The target is an N-methyltransferase from the fungal order Helotiales, and the sequence used here may be just one domain of it. The binding site spans strands and their neighbouring loops and helices, offering both exposed backbone and nonpolar side chains.

Target sequence: MDTEPDYLLVRGMHSSIRLNLQHYLWKDGLGYLIHPSIPLPRPDSRIADLGTGTGIWLLDLASQLPATTQLYGFDIFPSQYPHAAHLPPNITLSVLDNLQPEPPKDLQGTFDIVHLRLWLGVVPNGDPIALLTHALKLLRRK

The binder is a nanobody, which starts as: EVQLVESGGGLVQAGGSLRLSCVASGISSKMLKIAWYRQPPGNERDWVATIDDVYTDYADSVKGRFTVSRDNAKNTLYLQMNSLEPEDTATYYCWDNFRRIWGQGTLVTVSS

Modelled complex:
Amino acid sequence: MDTEPDYLLVRGMHSSIRLNLQHYLWKDGLGYLIHPSIPLPRPDSRIADLGTGTGIWLLDLASQLPATTQLYGFDIFPSQYPHAAHLPPNITLSVLDNLQPEPPKDLQGTFDIVHLRLWLGVVPNGDPIALLTHALKLLRRK
Amino acid sequence: EVQLVESGGGLVQAGGSLRLSCVASGISSKMLKIAWYRQPPGNERDWVATIDDVYTDYADSVKGRFTVSRDNAKNTLYLQMNSLEPEDTATYYCWDNFRRIWGQGTLVTVSS
């Protein structure tokens, strides 16, 4: 076994590069970040990204939306979050387990858009119910 | 209803230390982005420090002297202020960025 810090740094860098490259390949294939049939939120709309990883979806989205938009990323592992110097002030990254069907009460009903992707291999037993329940409870009521 | 209540302000001599607290009531213990601001007498509010789950950040004027921290179990934000200078005299406020609310403020006076 080699020196673990060197291998961890190289593997961490490769994982983040791979995730970021996957984001742009996915965006090129789809042609959008938010599906065109979903109306753009108000200038101060609140958007959540569940399982945000490196936050790359939010970072890309922030370049296209007004700075008044409130962008939130949630993940259980903050290890791939970018350095603070690279994070726009309207993005907040936080630690939250989105597989718990009941999100914190203060977050419930507060988001205009909730985004999730690449969860298929992560949900236990292929059952998305807890994740979808969590996401629905974050959404603002109509 | 969420409220922020600051405490710990007072009179302290230059070079001294003071610890401010900001207690958030009515939240589910998820404190997202919370910040300290200060308003010197006759001036605008200036940003001091910000903390969330992942990051802390400080204004250049307080780096190395002030430390922000939090206790999520108590829904409390702290500002440890060391090596205080008369220019640190201000009313100190906490700001909840997610909920967009201010606390009532706590006065810090640093005498020479």
């Amino acid at each position: 076994m080699d020196t673990e810090p060197d291998y961890l740094l190289v593997r961490g860098m490769h994982s983040s590069i791979r995730l970021n490259l996957q984001h742009y390949l996915w965006k090129d294939g789809l042609g959008y970040l938010i599906h065109p049939s979903i109306p753009l939120p108000r200038p101060d709309s609140r958007i959540a990204d569940l399982g945000t990883g490196t936050g790359i979806w939010l970072l890309d989205l922030a370049s296209q939306l007004p700075a008044t938009t409130q962008l939130y990323g949630f993940d259980i592992f903050p290890s791939q979050y970018p350095h603070a110097a690279h994070l726009p002030p309207n993005i907040t990254l936080s630690v939250l387990d989105n597989l718990q069907p009941e999100p914190p009460k203060d977050l419930q009903g507060t988001f205009d858009i909730v985004h999730l992707r690449l969860w298929l291999g992560v949900v236990p037993n292929g059952d998305p119910i807890a994740l979808l329940t969590h996401a629905l409870k974050l959404l603002r009521r109509k | 209803e969420v409220q922020l209540v600051e405490s710990g302000g007072g009179l302290v001599q230059a070079g001294g230390s003071l610890r401010l607290s900001c207690v958030a009531s009515g939240i589910s213990s998820k404190m997202l982005k919370i910040a300290w601001y200060r308003q010197p007498p006759g001036n605008e509010r200036d940003w001091v420090a910000t903390i969330d789950d992942v990051y802390t950040d400080y204004a250049d004027s307080v780096k190395g002297r002030f430390t922000v921290s939090r206790d999520n179990a108590k829904n409390t934000l702290y500002l440890q202020m060391n090596s205080l200078e008369p220019e640190d005299t201000a009313t100190y406020y906490c700001w909840d960025n997610f909920r967009r609310i201010w606390g009532q403020g706590t006065l810090v006076t640093v005498s020479s």

Every structure and outcome here comes from computation, so each verdict on binding is a prediction rather than a measurement. Residues are numbered sequentially along each chain, without an antibody numbering scheme. All substitutions are in the binder, and each mutant is made from and compared with the incumbent, the best design so far.

What happens on changing tyrosine 55 to isoleucine and phenylalanine 98 to asparagine? Tyr55, in the binder's CDR2 loop, hydrogen-bonds to the backbone of target Pro82 and rests against Pro82, His83, Ala84 and Leu87. Phe98, in CDR3, lies among target Arg46, Tyr72, Leu107 and Thr110, its backbone hydrogen-bonding to Arg46.

Result: The pair is predicted to be strongly deleterious, and no reliable binding arrangement emerges. Losing both rings probably removes much buried surface.

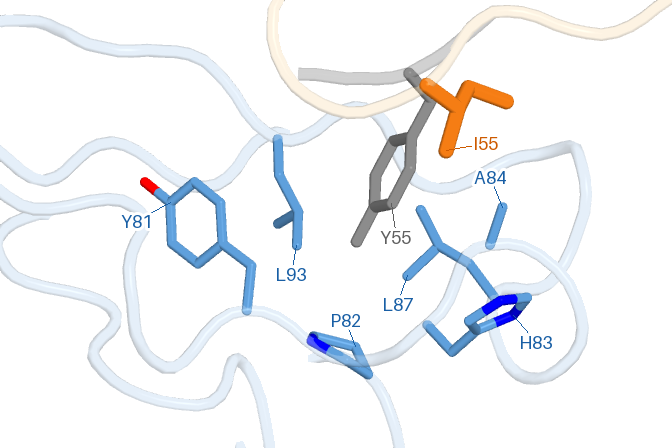
Tyrosine 55 to isoleucine, overlaid on the incumbent's pose near target Pro82 and Leu87, with the old side chain gray, the new one orange and target residues blue. Dashes in these pictures mark polar contacts in a single prediction; the text goes by what most predictions agree on, which may be fewer bonds.

What about isoleucine 27 to valine with phenylalanine 98 to proline? Ile27, in CDR1, only grazes target Asp106, while Phe98 occupies the patch around target Tyr72.

Result: This mutant is also predicted to be strongly deleterious and cannot be placed with confidence. Proline lacks an aromatic ring and a backbone NH, and may distort CDR3.

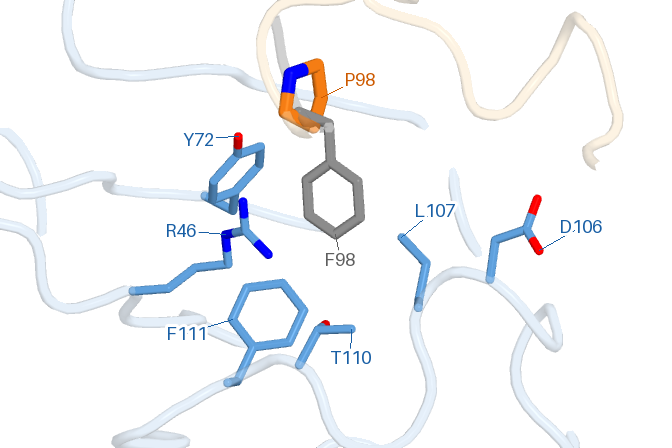
Phenylalanine 98 to proline, overlaid on the incumbent's pose beside target Arg46, Tyr72 and Leu107.

How does the binder respond to tyrosine 55 to methionine and arginine 100 to methionine? Tyr55 sits against the target's Pro82 loop, and Arg100, in CDR3, brushes target Gln70.

Result: The predicted effect is strongly deleterious, leaving the complex uncertain. Flexible methionine may be a poor substitute for a flat ring with a hydroxyl.

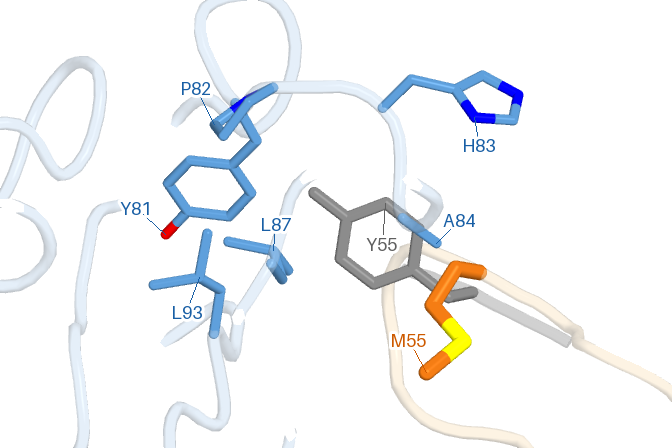
Tyrosine 55 to methionine near target Tyr81, Pro82 and Leu87.

What if we combine glycine 26 to phenylalanine, tyrosine 55 to isoleucine, asparagine 97 to threonine and phenylalanine 98 to tyrosine? Gly26, in CDR1, has no stable contact, Asn97 skims target Tyr72, and the aromatics meet the target's Pro82 and Arg46 patches.

Result: Together they are predicted to be strongly deleterious, with no dependable pose. Tyrosine is a conservative replacement at 98, but cannot be judged separately in this company.

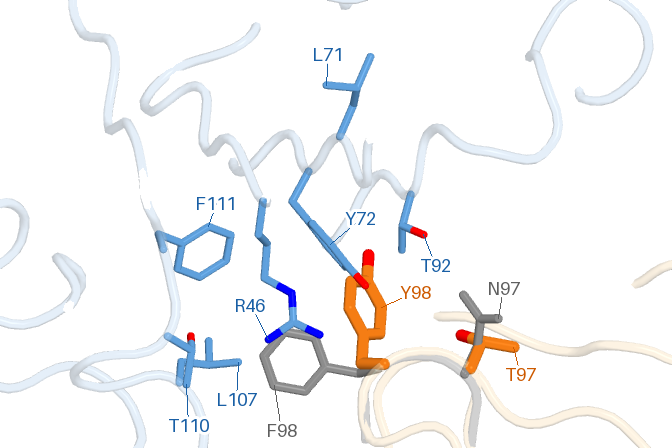
Phenylalanine 98 to tyrosine and asparagine 97 to threonine, overlaid on the incumbent's pose near target Arg46 and Tyr72.

What comes of serine 29 to histidine and aspartate 52 to asparagine? Ser29, in CDR1, has no lasting target partner, and Asp52, in CDR2, lightly touches target Thr92 and Leu93.

Result: The pair is predicted to be beneficial and is carried forward. His29 leans on target Pro104 and hydrogen-bonds through its backbone to Asp106, while Asn52 bonds to the backbone of target Leu93. Binder Val54 gains contact with target Ser94, though Lys30 lets go of target Val95 and Pro104. Unlike aspartate, asparagine can donate a side-chain hydrogen bond, which may suit this strand.

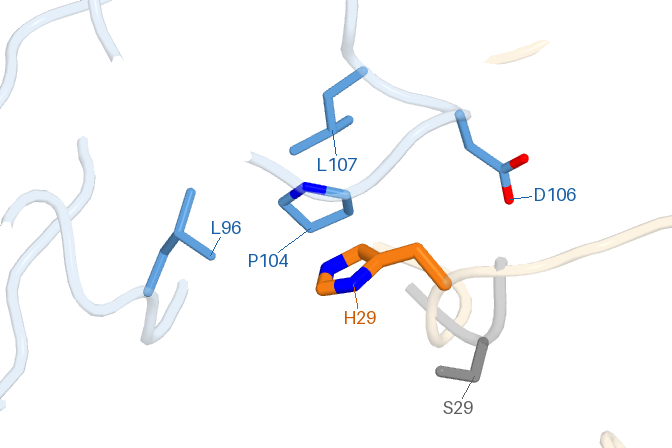
Serine 29 to histidine beside target Pro104 and Asp106.

How do leucine 32 to alanine and tyrosine 55 to leucine fare? Leu32, in CDR1, now just reaches target Leu107, and Tyr55 still hydrogen-bonds to target Pro82.

Result: They are predicted to be strongly deleterious, and the binder finds no convincing placement. Leucine keeps position 55 hydrophobic but may lack the shape needed there.

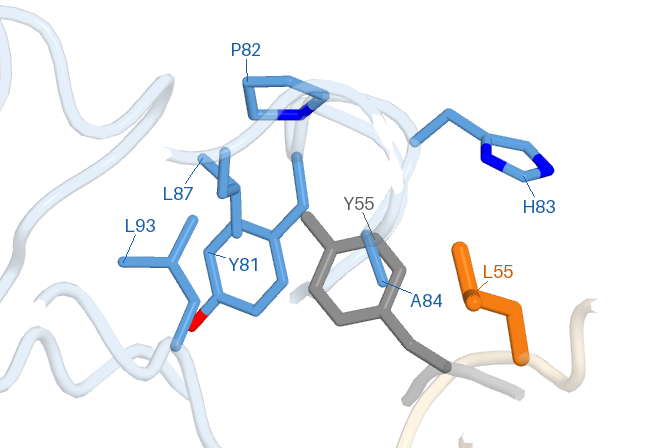
Tyrosine 55 to leucine near target Pro82, Ala84 and Leu87.

And leucine 32 to proline with phenylalanine 98 to leucine? Both original residues touch target Leu107, Leu32 only faintly.

Result: The mutant is predicted to be strongly deleterious, with its position on the target unresolved. Proline could bend CDR1, and leucine could underfill the ring's space.

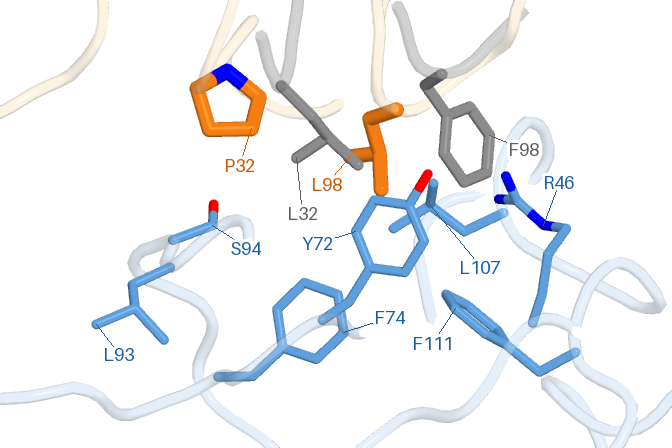
Phenylalanine 98 to leucine and leucine 32 to proline near target Tyr72, Phe74 and Leu107.

What follows from histidine 29 to aspartate, lysine 30 to arginine, aspartate 53 to asparagine and valine 54 to phenylalanine? His29 meets target Pro104 and Asp106, while Lys30 is unengaged. In CDR2, Asp53 hydrogen-bonds to target Ser94 and the Val95 backbone, and Val54 touches target Pro78, Tyr81 and Ser94.

Result: The set is predicted to be strongly deleterious despite plentiful contacts. Arg30 bonds to the target's Val95 backbone, Asn53 keeps the old hydrogen bonds, and Phe54 extends to target Leu93 and Val95. However, Asp29 brings a negative charge close to target Asp106, and Tyr55 loses target Leu87. Repulsion or crowding may outweigh the gains.

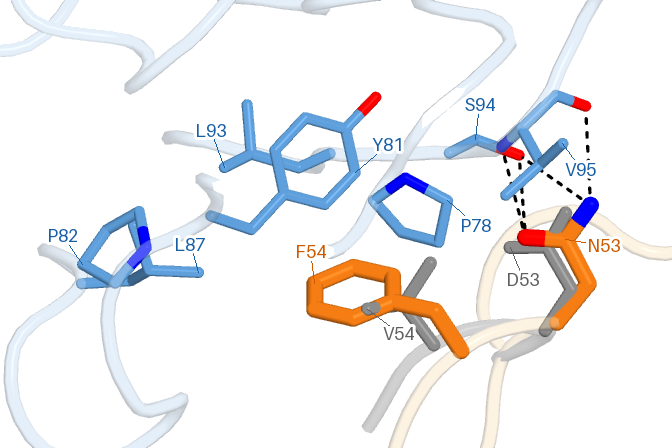
Valine 54 to phenylalanine and aspartate 53 to asparagine beside target Tyr81, Ser94 and Val95.

What is the effect of lysine 30 to phenylalanine, methionine 31 to phenylalanine, aspartate 57 to asparagine and arginine 99 to isoleucine? Of these, only Arg99 in CDR3 has a steady contact, a salt bridge to target Asp106.

Result: This mutant is predicted to be beneficial and becomes the incumbent. Phe31 settles against target Ser94 and Pro104, Asn57 grazes target Ala84, and Phe30 and Ile99 have no consistent partners. Binder His29 loses Pro104, but Ser28 now rests on target Asp106 and bonds to the Lys105 and Asp106 backbone. The new CDR1 contacts plausibly offset the lost salt bridge.

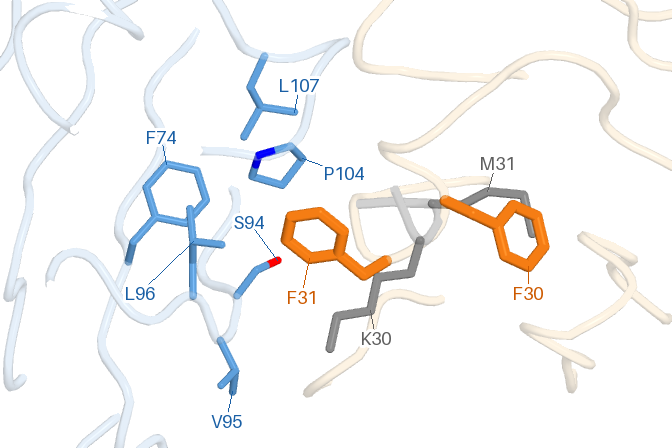
Methionine 31 and lysine 30, each changed to phenylalanine, near target Ser94 and Pro104.

What do tyrosine 55 to arginine and phenylalanine 98 to aspartate do? Tyr55 now lies against target Tyr81, Pro82, Ala84 and Leu87, and Phe98's patch includes target Phe111.

Result: They are predicted to be strongly deleterious, yielding no trustworthy complex. Burying charges in largely nonpolar patches is probably costly, even with target Arg46 nearby.

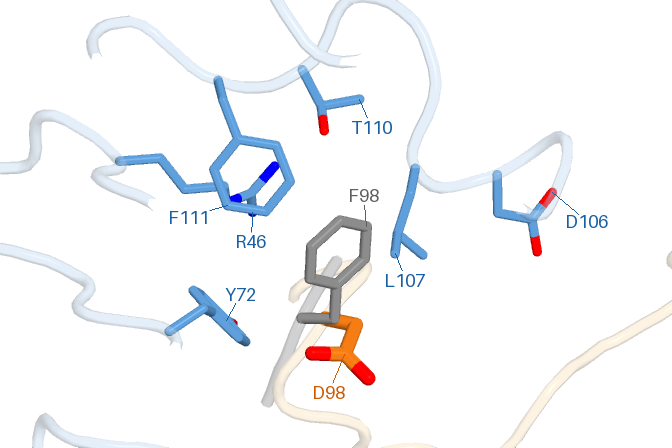
Phenylalanine 98 to aspartate, overlaid on the incumbent's pose among target Arg46, Tyr72 and Phe111.

How about phenylalanine 31 to leucine and asparagine 97 to tyrosine? Phe31 contacts target Ser94 and Pro104, while Asn97 skims target Gln70, Tyr72 and Thr92.

Result: The pair is predicted to be deleterious. The backbones of Leu31 and Tyr97 hydrogen-bond to target Ser94 and Tyr72 respectively, but the ring's packing disappears, as do binder Ser28's recent gains. Phe31 may therefore help position CDR1.

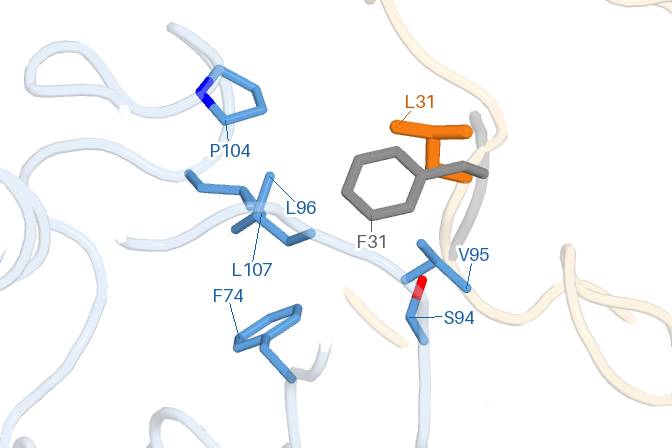
Phenylalanine 31 to leucine near target Ser94 and Pro104.

What happens with leucine 32 to valine and tyrosine 55 to phenylalanine? Leu32 now rests against target Tyr72 and Phe74, and Tyr55 retains its bond to the target's Pro82 backbone.

Result: These modest substitutions are predicted to be strongly deleterious. Phe55 stays in its patch without the hydrogen bond, and Val32 loses target Phe74. Binder Phe30 gains target Pro104 and Leu107, but Ser28 loses its bonds to the target backbone. The tyrosine hydroxyl may matter, although shortening residue 32 could also be responsible.

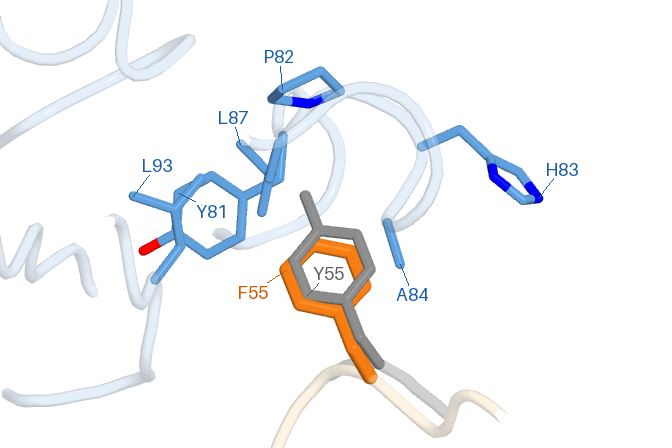
Tyrosine 55 to phenylalanine beside target Tyr81, Pro82 and Leu93.

Where do lysine 33 to threonine, tyrosine 55 to aspartate, asparagine 57 to leucine and phenylalanine 98 to tryptophan lead? Lys33, in CDR1, bonds to the backbone of target Pro89 and Ile91 and lies along Thr92. Asn57 brushes target Ala84, and both aromatics occupy their usual patches.

Result: The combination is predicted to be strongly deleterious, with no credible docking. Threonine probably lacks lysine's reach, aspartate removes a ring, and tryptophan may be too bulky.

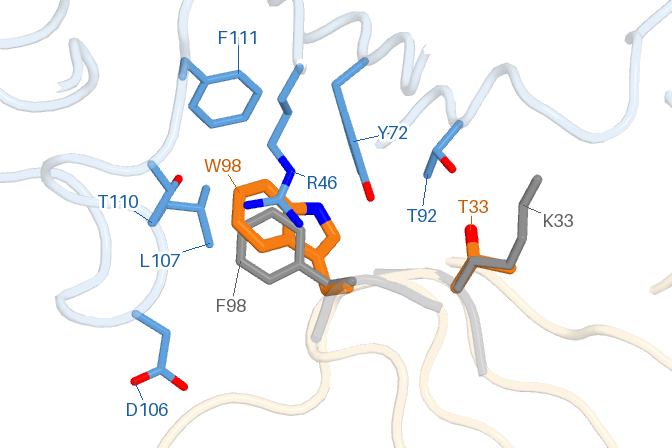
Phenylalanine 98 to tryptophan and lysine 33 to threonine, overlaid on the incumbent's pose near target Tyr72 and Thr92.

What of glycine 26 to histidine and aspartate 53 to arginine? Gly26 is marginally in contact with target Asp106, while Asp53 bonds to target Ser94 and Val95.

Result: The prediction is strongly deleterious, and the binding geometry is uncertain. Long, positive arginine may not fit where aspartate meets the strand, and replacing glycine could strain CDR1.

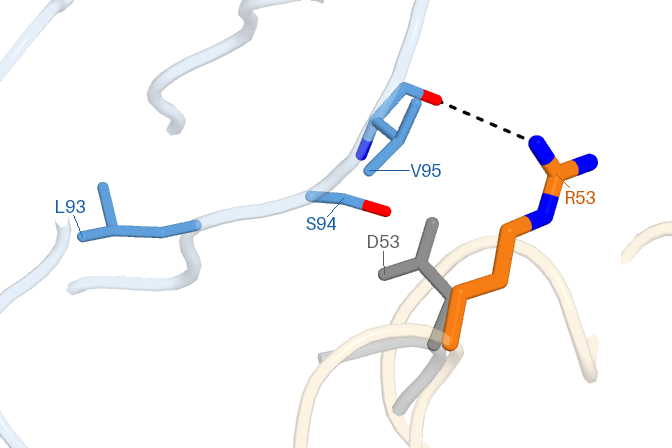
Aspartate 53 to arginine beside target Leu93, Ser94 and Val95.

How does isoleucine 27 to valine fare alongside isoleucine 34 to methionine? Within CDR1, Ile27 grazes target Asp106 and Ile34 makes no sustained target contact.

Result: The pair is predicted to be beneficial, and both substitutions are kept. Val27 still grazes Asp106, Met34 remains unengaged, and binder Ser28 loses its packing against Asp106, so the contacts do not explain the gain. The earlier setback involving Val27 now seems more likely due to proline at 98.

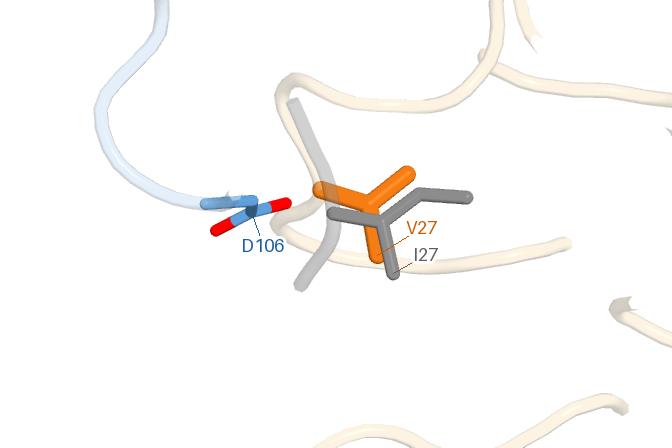
Isoleucine 27 to valine near target Asp106.

What results from aspartate 53 to glutamine and tyrosine 55 to valine? Asp53 bonds to target Ser94 and Val95, and Tyr55 to target Pro82.

Result: This mutant is predicted to be strongly deleterious and has no well-defined pose. Lengthening one side chain while shrinking the other probably spoils CDR2's fit.

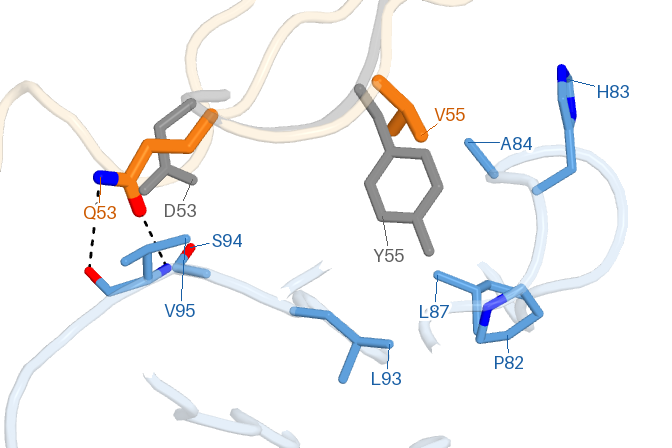
Tyrosine 55 to valine and aspartate 53 to glutamine near target Pro82, Ser94 and Val95.

The best design overall carries Val27, His29, Phe30, Phe31, Met34, Asn52, Asn57 and Ile99. It is predicted to be far better than the start, with a confidently modelled interface.

Final sequence: EVQLVESGGGLVQAGGSLRLSCVASGVSHFFLKMAWYRQPPGNERDWVATINDVYTNYADSVKGRFTVSRDNAKNTLYLQMNSLEPEDTATYYCWDNFIRIWGQGTLVTVSS

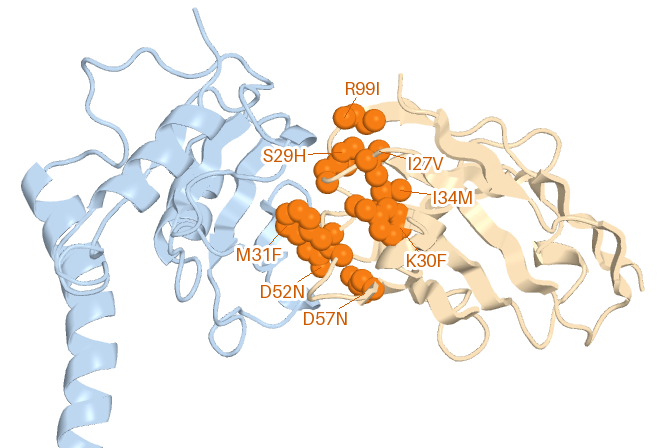
The final complex, with the target pale blue, the binder pale orange and side chains that differ from the start as orange spheres.

Against this target, the predictions favor a binder with aromatic anchors. Tyr55 covers target Tyr81, Pro82, Ala84 and Leu87 while hydrogen-bonding to the backbone, and Phe98 fills the patch formed by target Arg46, Tyr72, Leu107, Thr110 and Phe111. Every mutant altering either is predicted to be much worse, although none changes just one residue.

Between the anchors, they favor polar side chains that engage the target's backbone: a long Lys33 for target Pro89 and Ile91, and short Asn52 and Asp53 for the strand from Leu93 to Val95. Nonpolar support comes from Phe31 against target Pro104, Leu32 against target Tyr72 and Phe74, and compact Val54 against target Pro78 and Tyr81. Binder Ser28 and His29 add hydrogen bonds around target Asp106, where a salt bridge appears dispensable.

The predictions argue against replacing either anchor, shortening Leu32, lengthening Asp53, putting proline at 32 or 98, or placing a negative charge beside target Asp106.